# Editing an antibody against a cyanobacterial DUF3303 protein

The starting design is an antibody Fv that sits across strands and helices of a DUF3303 domain-containing protein from Cyanobacteriota, mainly through its heavy chain. All structures and outcomes here are computed, with no measured affinities behind them.

Target: MTFYELIWRGEGCGDAADLEEALAFFQELKPKTMDWQAVCADPQYSPTIRRYTSFEAFLDNEDEVETIHPSADLLQRFAPEGPDA

Starting design: VH: EVQLVESGGGLVQPGGSLRLSCAASGFTLNFNFMNWVRQAPGKGLEWVGEIFSNRSGPTTHYAESVKGRFTISRDDSKNSLYLQMNSLKTEDTAVYYCARLRPRKPLPGMPQPYGSPWGQGTTVTVSS VL: DIVMTQTPLSLSVTPGQPASISCKSSQSLLKKKGRQSLNWVLQKPGQSPQRLIYEASNRDSGVPDRFSGSGSGTDFTLKISRVEAEDVGVYYCMQDLSGPTFGQGTKLEIK

Predicted complex (target, then binder):
Amino acid sequence: MTFYELIWRGEGCGDAADLEEALAFFQELKPKTMDWQAVCADPQYSPTIRRYTSFEAFLDNEDEVETIHPSADLLQRFAPEGPDA
Amino acid sequence: EVQLVESGGGLVQPGGSLRLSCAASGFTLNFNFMNWVRQAPGKGLEWVGEIFSNRSGPTTHYAESVKGRFTISRDDSKNSLYLQMNSLKTEDTAVYYCARLRPRKPLPGMPQPYGSPWGQGTTVTVSS
Amino acid sequence: DIVMTQTPLSLSVTPGQPASISCKSSQSLLKKKGRQSLNWVLQKPGQSPQRLIYEASNRDSGVPDRFSGSGSGTDFTLKISRVEAEDVGVYYCMQDLSGPTFGQGTKLEIK
């Protein structure tokens, strides 16, 4: 099954079974003092998703089939809380 | 700072059991490949086994020389890695290291990769 | 298992002179994006091993630039441009394409 590796500040930090789960995962990592525009503009954070054909492919250190750099707008749509001021 | 500290080594008779521990600090064991590597007196490095843990739990792999006798586990609440060694043989005599041997590949543009820390090692002697 | 073979197994070098260590793997360590799953590890006398080079040619943090790695596929080389007394120890190549495996080691001594 498809395996999503979640990368934050240049380090793998978790996994997801689909893209929606991956986007929701980053919400727990976002600094409270920054919005997603600020985070995505700052190269130190660089939220990144790597998709593999399977968990076994990831374990065997095979190359990912896709790299996704989610936009600030996309990440904002998956924020778990209500609207910001 | 990233650190790994092994403990639990000692003298044990053939057929006996021993449990090694590795305490990690400066990073979490979850979503990391963690390894045990051993070195017999006067010999080279030999990989023993690996554990990777994610939301689905642990996945382990072992060298053929230890399959069925050794078990790698972890305790996330203590950020600690374990090696349970059963049915020990004299050829298991070695210094045992825990290490992060293969961190995830770096992102393009990152100035440096994940670190590859090793512990100081703990000595296991299997002798009558 | 991927077998890693090092040459030479022992090397004695005058300080300030270059040294070169070869590593061959039983199968290609090349991944599609040109990355090589090959590392160089040094164990100094009485110390734990430490990684020097990752992905065949990238120096780890704090490793002097007199160390350089090269090669691809099945053939890899570690070079030390000017050997210093602190460089003594045993050098291992290690693959991380699958369950890691090490070469036999090359002992570097100062003469």

Antibody residues carry H: (heavy) or L: (light), and target residues have no prefix. Numbering is sequential along each chain.

H:Phe31 lies against the Gly12–Asp15 strand, while H:Phe33 and H:Phe52 cover the helix bearing Phe58 and Leu59. Basic residues around them meet target acids, including Asp15 at CDR-H2 and Asp63 at CDR-L1. This design is the first incumbent, the best so far, against which a mutant is judged.

## H:Phe33→Ile + H:Arg55→Thr + H:Arg104→His

H:Phe33 covers Phe58 and Leu59, H:Arg55 pairs with Asp15 and Glu21, and H:Arg104 pairs with Glu5. What do smaller side chains do here?

Prediction: The mutant is far less likely to bind, by the model. No reliable pose emerges. Lost charge pairing and aromatic packing are both plausible causes.

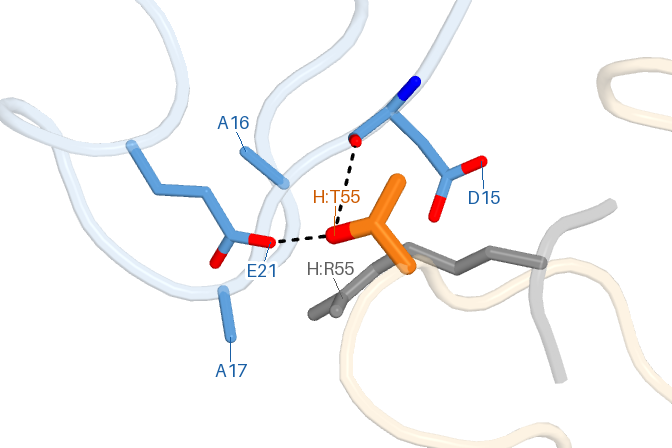
H:Arg55→Thr near Asp15 and Glu21, with the old side chain gray, the new one orange and target residues blue. Dashes in these pictures mark polar contacts in a single prediction; the text goes by what most predictions agree on, which may be fewer bonds.

## H:Arg55→Glu + H:Met110→Tyr + L:Lys31→Thr

H:Arg55 faces Asp15 and Glu21, H:Met110 rests on Arg9 and Gly10, and L:Lys31 engages Asn61 and Asp63. How does this less positive mutant fare?

Prediction: It is predicted to be strongly deleterious, and its placement is uncertain. Glutamate may repel the target's acids, though that edit is not isolated.

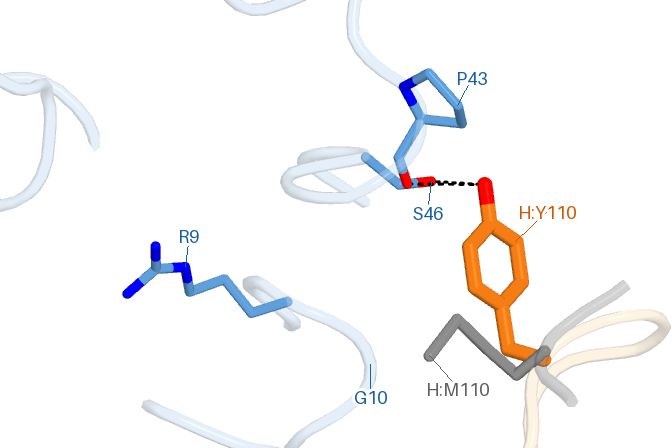
H:Met110→Tyr beside Arg9, Gly10, Pro43 and Ser46.

## H:Arg104→Lys

This CDR-H3 arginine forms a salt bridge with Glu5 and leans on Phe58. Does it matter which residue carries the charge?

Prediction: The modelled interface improves, and the mutant becomes the incumbent. Lysine only grazes Glu11 and Gly12, so the contacts do not explain the gain.

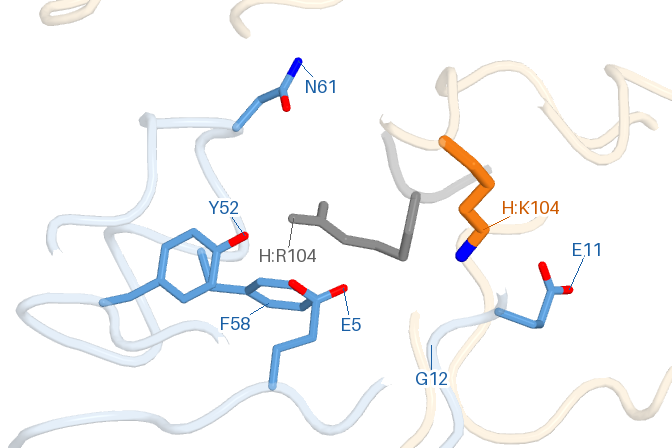
H:Arg104→Lys among Glu5, Glu11, Gly12 and Phe58.

## L:Lys33→Ser

L:Lys33 rests against Asp63 and hydrogen-bonds to it through the backbone. What follows from shortening it?

Prediction: The edit is predicted to be neutral and is not kept. Serine retains the backbone bond and adds its own to Asp63, perhaps offsetting the lost charge.

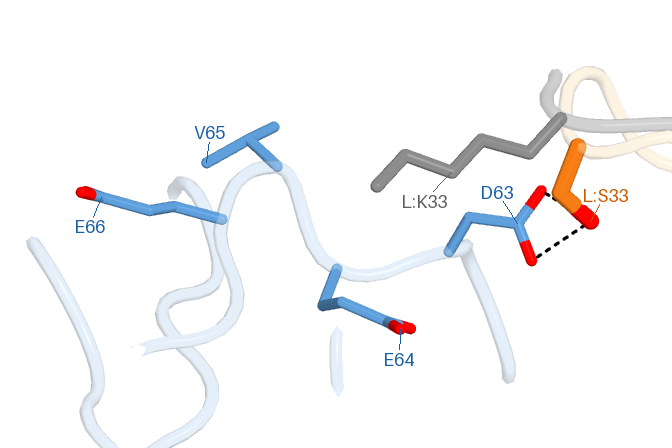
L:Lys33→Ser beside Asp63 and Glu64.

## H:Asn32→Lys + H:Met110→Leu + H:Pro113→Ile

H:Met110 now touches Arg9 and Gln44, while H:Asn32 and H:Pro113 have no steady partner. Do such peripheral edits register?

Prediction: Together they are predicted to be beneficial, and all are carried forward. H:Lys32 brushes Glu11 and Gly12, H:Leu110 skims Gly10, Pro43 and Ser46, and H:Ile113 just reaches Arg9. These faint contacts offer no clear explanation.

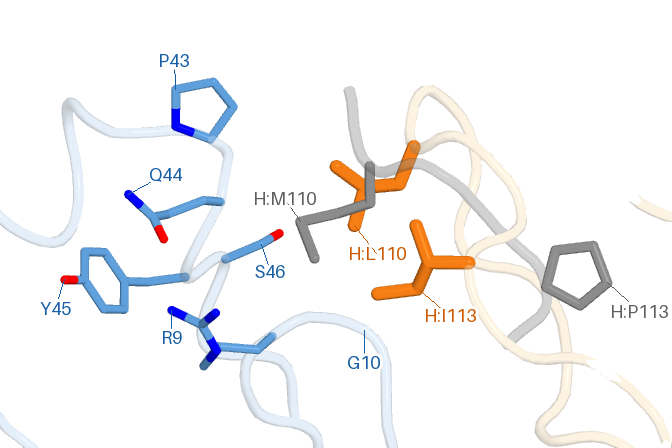
H:Met110→Leu + H:Pro113→Ile near Arg9, Gly10 and Pro43–Ser46.

## H:Asn54→Arg + H:Ile113→Arg + L:Asp96→Thr

H:Asn54 hydrogen-bonds to Asp15, H:Ile113 grazes Arg9, and the L:Asp96 backbone bonds to Asn61. How does this acidic target receive more positive charge?

Prediction: The modelled interface deteriorates sharply. H:Arg54 pairs with Asp15, but H:Arg55 loses its salt bridges, and H:Arg113 sits against Arg9. Competition for Asp15 and local repulsion probably outweigh any overall attraction.

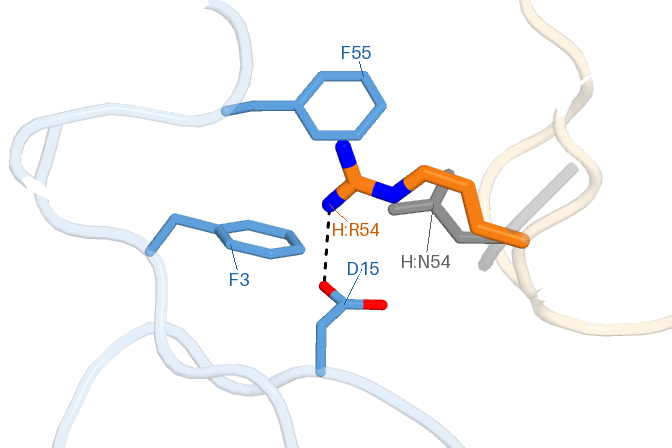
H:Asn54→Arg with Phe3, Asp15 and Phe55.

## H:Phe31→Tyr

This CDR-H1 ring nestles among Phe3, Glu5, Phe58 and Gly12–Asp15. What does adding a hydroxyl do?

Prediction: By the model, binding becomes less likely. Tyrosine keeps the Gly12–Asp15 contacts but loses Phe3, Glu5 and Phe58, suggesting that its polar tip fits poorly there.

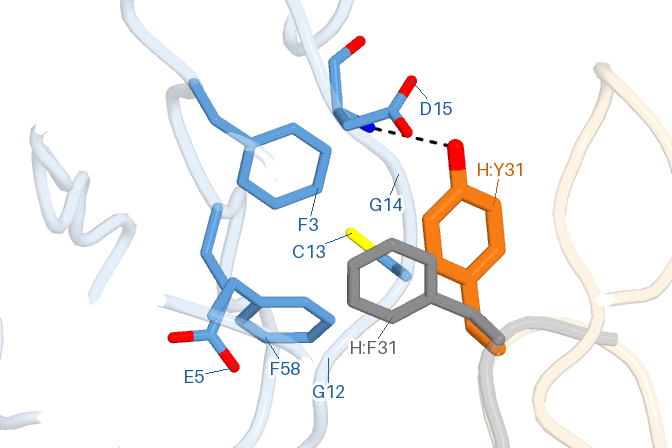
H:Phe31→Tyr among Phe3, Glu5, Gly12–Asp15 and Phe58.

## H:Phe31→Leu + H:Leu110→Val + H:Tyr114→Lys

H:Phe31 occupies that same niche, H:Leu110 skims the edge near Ser46, and H:Tyr114 lies on Glu11. Can nonaromatic and shorter replacements serve?

Prediction: The combination is predicted to be highly deleterious. The pose shifts, H:Leu31 retains only Gly14, Asp15 and Phe58, H:Val110 meets Ser46, and H:Lys114 finds no stable partner. Losing the broad rings may unseat the antibody.

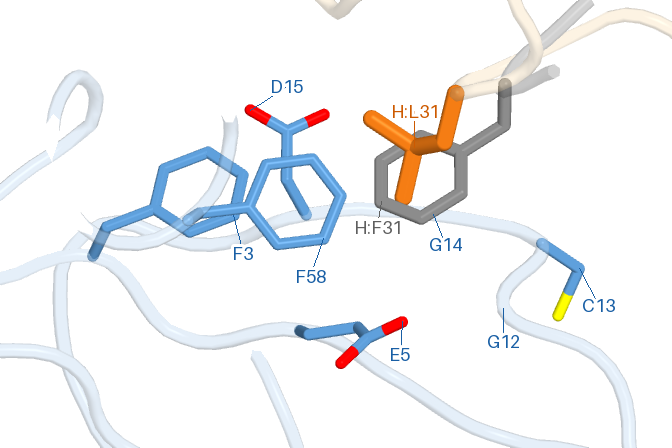
H:Phe31→Leu with Phe3, Gly12–Asp15 and Phe58.

## H:Leu110→Gln

H:Leu110 lightly touches Gly10, Pro43 and Ser46. What changes with a polar amide?

Prediction: The modelled interface holds level, so leucine stays. Glutamine bonds to the Pro43 backbone, while L:Lys32 loses its backbone bond to Asp63. This edge position seems tolerant.

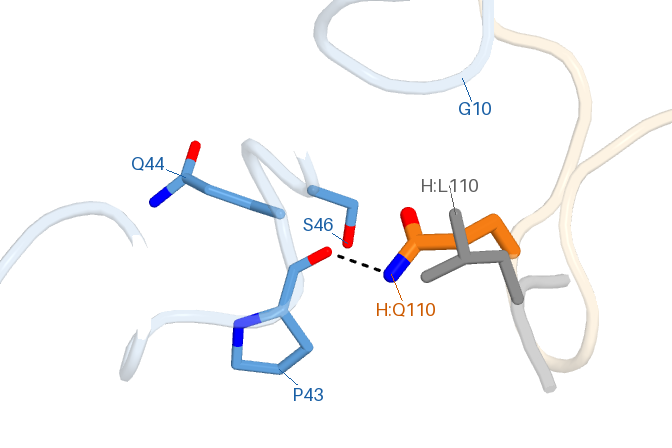
H:Leu110→Gln near Gly10, Pro43 and Ser46.

## H:Lys105→His + L:Lys33→Ser + L:Leu97→Ser

H:Lys105 bonds to Tyr52 and, through its backbone, Arg50. L:Lys33 now engages Asp63 and Glu64, and L:Leu97 grazes Asp60 and Asn61. What comes of exchanging them for histidine and serines?

Prediction: This mutant is more likely to bind, by the model, and takes over as incumbent. H:His105 lies against Arg50 and bonds to Glu64, L:Ser33 adds a bond to Asp63, and L:Ser97 remains marginal, while L:Lys31 loses its salt bridge. Largely uncharged histidine may suit Arg50, but its contribution is not isolated.

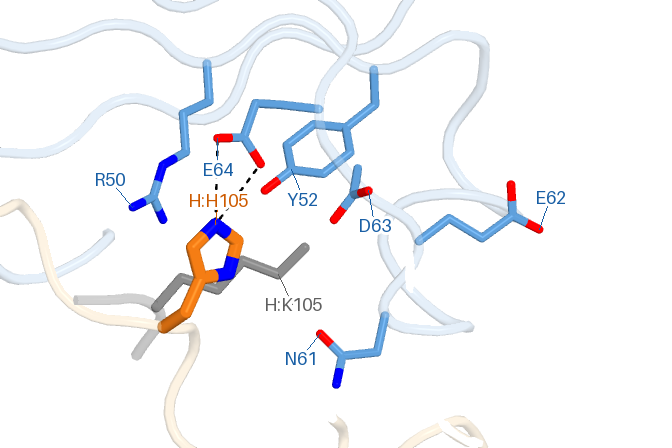
H:Lys105→His with Arg50, Tyr52 and Glu64.

## H:Thr59→Val + H:His105→Tyr + H:Leu110→Ser

H:Thr59 touches Leu59, H:His105 engages Arg50 and Glu64, and H:Leu110 now rests on Gly10. Where does this reshuffling of polarity lead?

Prediction: The set is predicted to be neutral and is left behind. H:Val59 adds contact with Phe55, H:Tyr105 keeps only the backbone bond, and H:Ser110 disengages. Gains and losses may cancel.

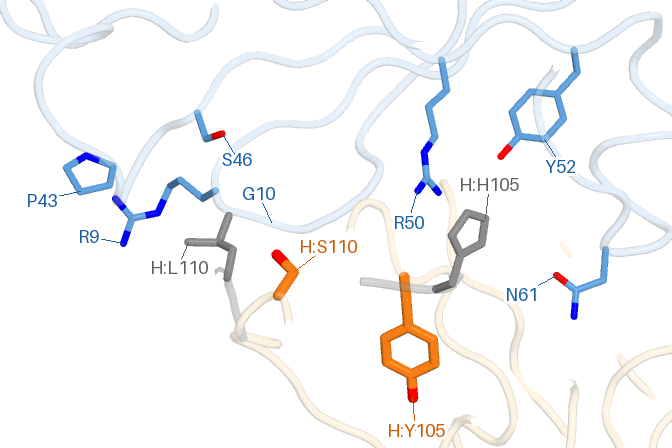
H:His105→Tyr + H:Leu110→Ser near Gly10, Arg50 and Tyr52.

## H:Phe33→Arg + H:Leu107→His + L:Asp96→Glu

H:Phe33 covers Phe58 and Leu59, H:Leu107 sits on Ile7 and Thr48, and the L:Asp96 backbone bonds to Asn61. How do these sites respond?

Prediction: Binding is much less likely, by the model, and no dependable pose is found. Polar groups on hydrophobic patches are a likely cause, since burying them costs favorable interactions with water.

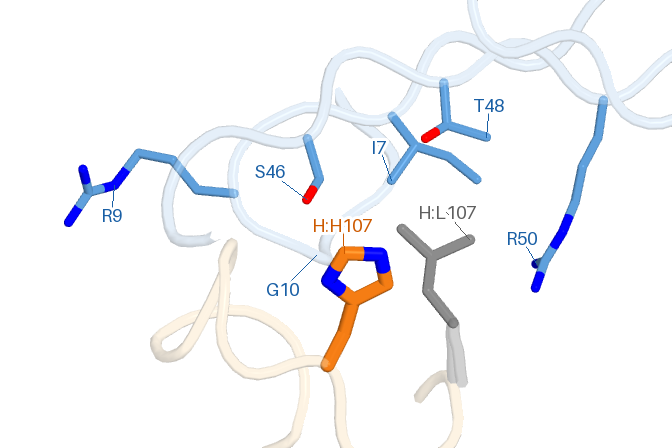
H:Leu107→His, laid onto the incumbent's pose, near Ile7 and Thr48.

## H:Asn54→Phe + L:Lys32→His + L:Arg35→His

H:Asn54 bonds to Asp15, while the L:Lys32 backbone and the L:Arg35 charge engage Asp63. What happens with rings at these positions?

Prediction: The modelled interface deteriorates greatly. H:Phe54 reaches Phe3 and Phe55 but lacks the Asp15 hydrogen bond. H:Arg55 stops pairing with Asp15, and L:His35 scarcely meets Asp63, although L:His32 keeps its backbone bond. Extra packing apparently cannot repay the polar losses.

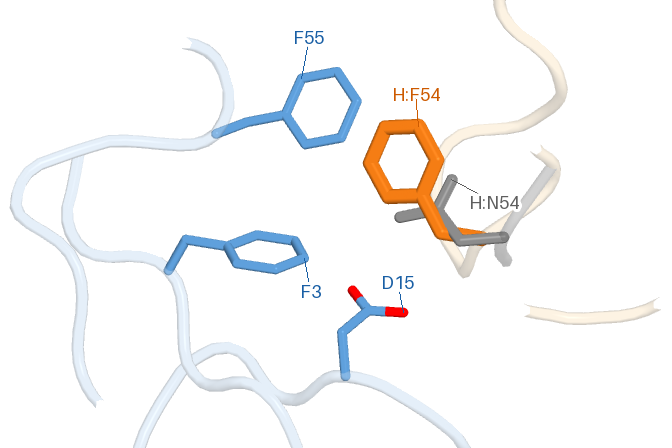
H:Asn54→Phe among Phe3, Asp15 and Phe55.

## H:Phe31→Leu + H:Phe52→Tyr + H:Thr59→Asp

H:Phe31 spans the niche from Gly12–Asp15 to Phe58, H:Phe52 covers Phe55, Phe58 and Leu59, and H:Thr59 adjoins Leu59. How does a more polar cluster fare?

Prediction: The edits are predicted to be severely deleterious. H:Tyr52 gains a bond to Asp15, but H:Leu31 touches only Cys13 and Gly14, and H:Asp59 lies against Phe55 and Leu59. An underfilled niche and an acid on hydrophobic surface may both contribute.

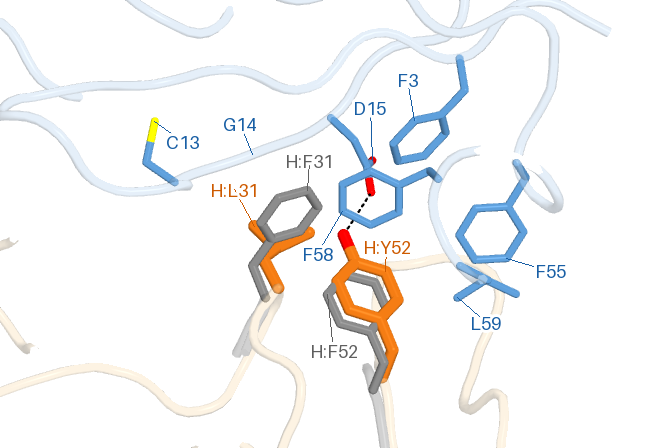
H:Phe31→Leu + H:Phe52→Tyr with Cys13–Asp15, Phe55, Phe58 and Leu59.

## H:Phe33→Leu + H:Gln112→Arg + L:Ser33→Tyr

H:Phe33 contacts Phe58 and Leu59, H:Gln112 brushes Glu11, and L:Ser33 bonds to Asp63. What if the first shrinks while the others grow?

Prediction: The mutant is less likely to bind, by the model. H:Leu33 misses Phe58, H:Arg112 has no lasting contact, and L:Tyr33 lacks serine's side-chain bond. Lysine also lacks that bond yet matches serine when compared alone, so lost heavy-chain packing seems the likelier cause.

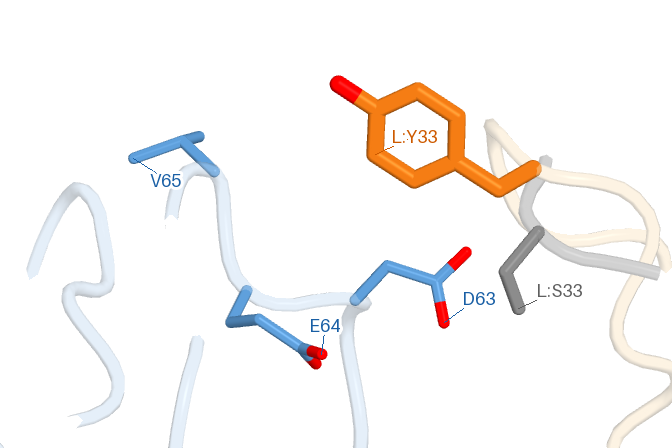
L:Ser33→Tyr beside Asp63, Glu64 and Val65.

## L:Lys32→Ser

L:Lys32 bonds to Asp63 through its backbone. Does its side chain matter?

Prediction: The change is predicted to be neutral, and the incumbent stands. Serine adds a hydrogen bond to Asp63, but the retained backbone bond may be what counts.

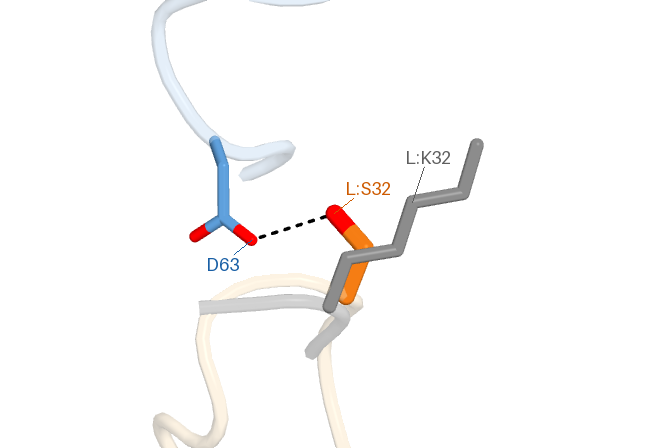
L:Lys32→Ser beside Asp63.

## The final design and what the target wants

The best design carries H:Asn32→Lys + H:Arg104→Lys + H:Lys105→His + H:Met110→Leu + H:Pro113→Ile + L:Lys33→Ser + L:Leu97→Ser. By the model, it is far more likely to bind than the start. In its confidently predicted interface, H:Lys104 bonds to Asn61 and the Phe58 backbone, and H:Ile113 lies against Arg9 and Glu11.

Final design: VH: EVQLVESGGGLVQPGGSLRLSCAASGFTLNFKFMNWVRQAPGKGLEWVGEIFSNRSGPTTHYAESVKGRFTISRDDSKNSLYLQMNSLKTEDTAVYYCARLRPKHPLPGLPQIYGSPWGQGTTVTVSS VL: DIVMTQTPLSLSVTPGQPASISCKSSQSLLKKSGRQSLNWVLQKPGQSPQRLIYEASNRDSGVPDRFSGSGSGTDFTLKISRVEAEDVGVYYCMQDSSGPTFGQGTKLEIK

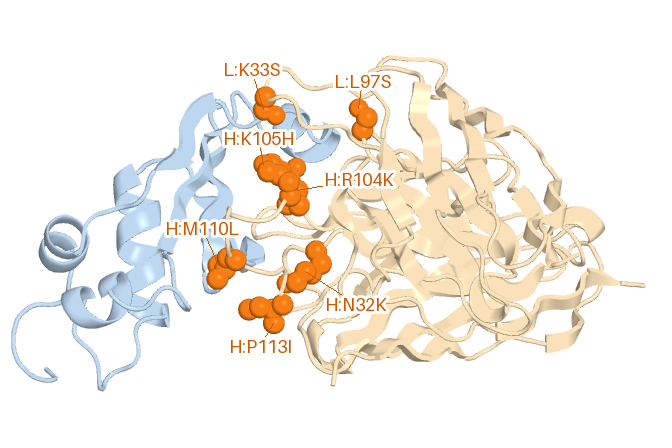
The final complex, with the target pale blue, the antibody pale orange and side chains that differ from the start as orange spheres.

The predictions favor a hydrophobic center: phenylalanine at H:31 beside the Gly12–Asp15 strand, phenylalanines at H:33 and H:52 over Phe58 and Leu59, and leucine at H:107 on Ile7. Around it they favor matched polar partners, with H:Asn54 and H:Arg55 at Asp15, H:His105 at Arg50 and Glu64, and L:Arg35 and the CDR-L1 backbone at Asp63. Lysine is preferred to arginine at H:104. Only the preferences at H:31 and H:104 rest on single edits, and the others are inferred from combinations and contacts.

H:110, L:32 and L:33 tolerate some variation. The predictions argue against shrinking the central rings, adding a hydroxyl at H:31, placing charge on hydrophobic patches, crowding Asp15 with a bulky H:54, or setting arginine beside Arg9.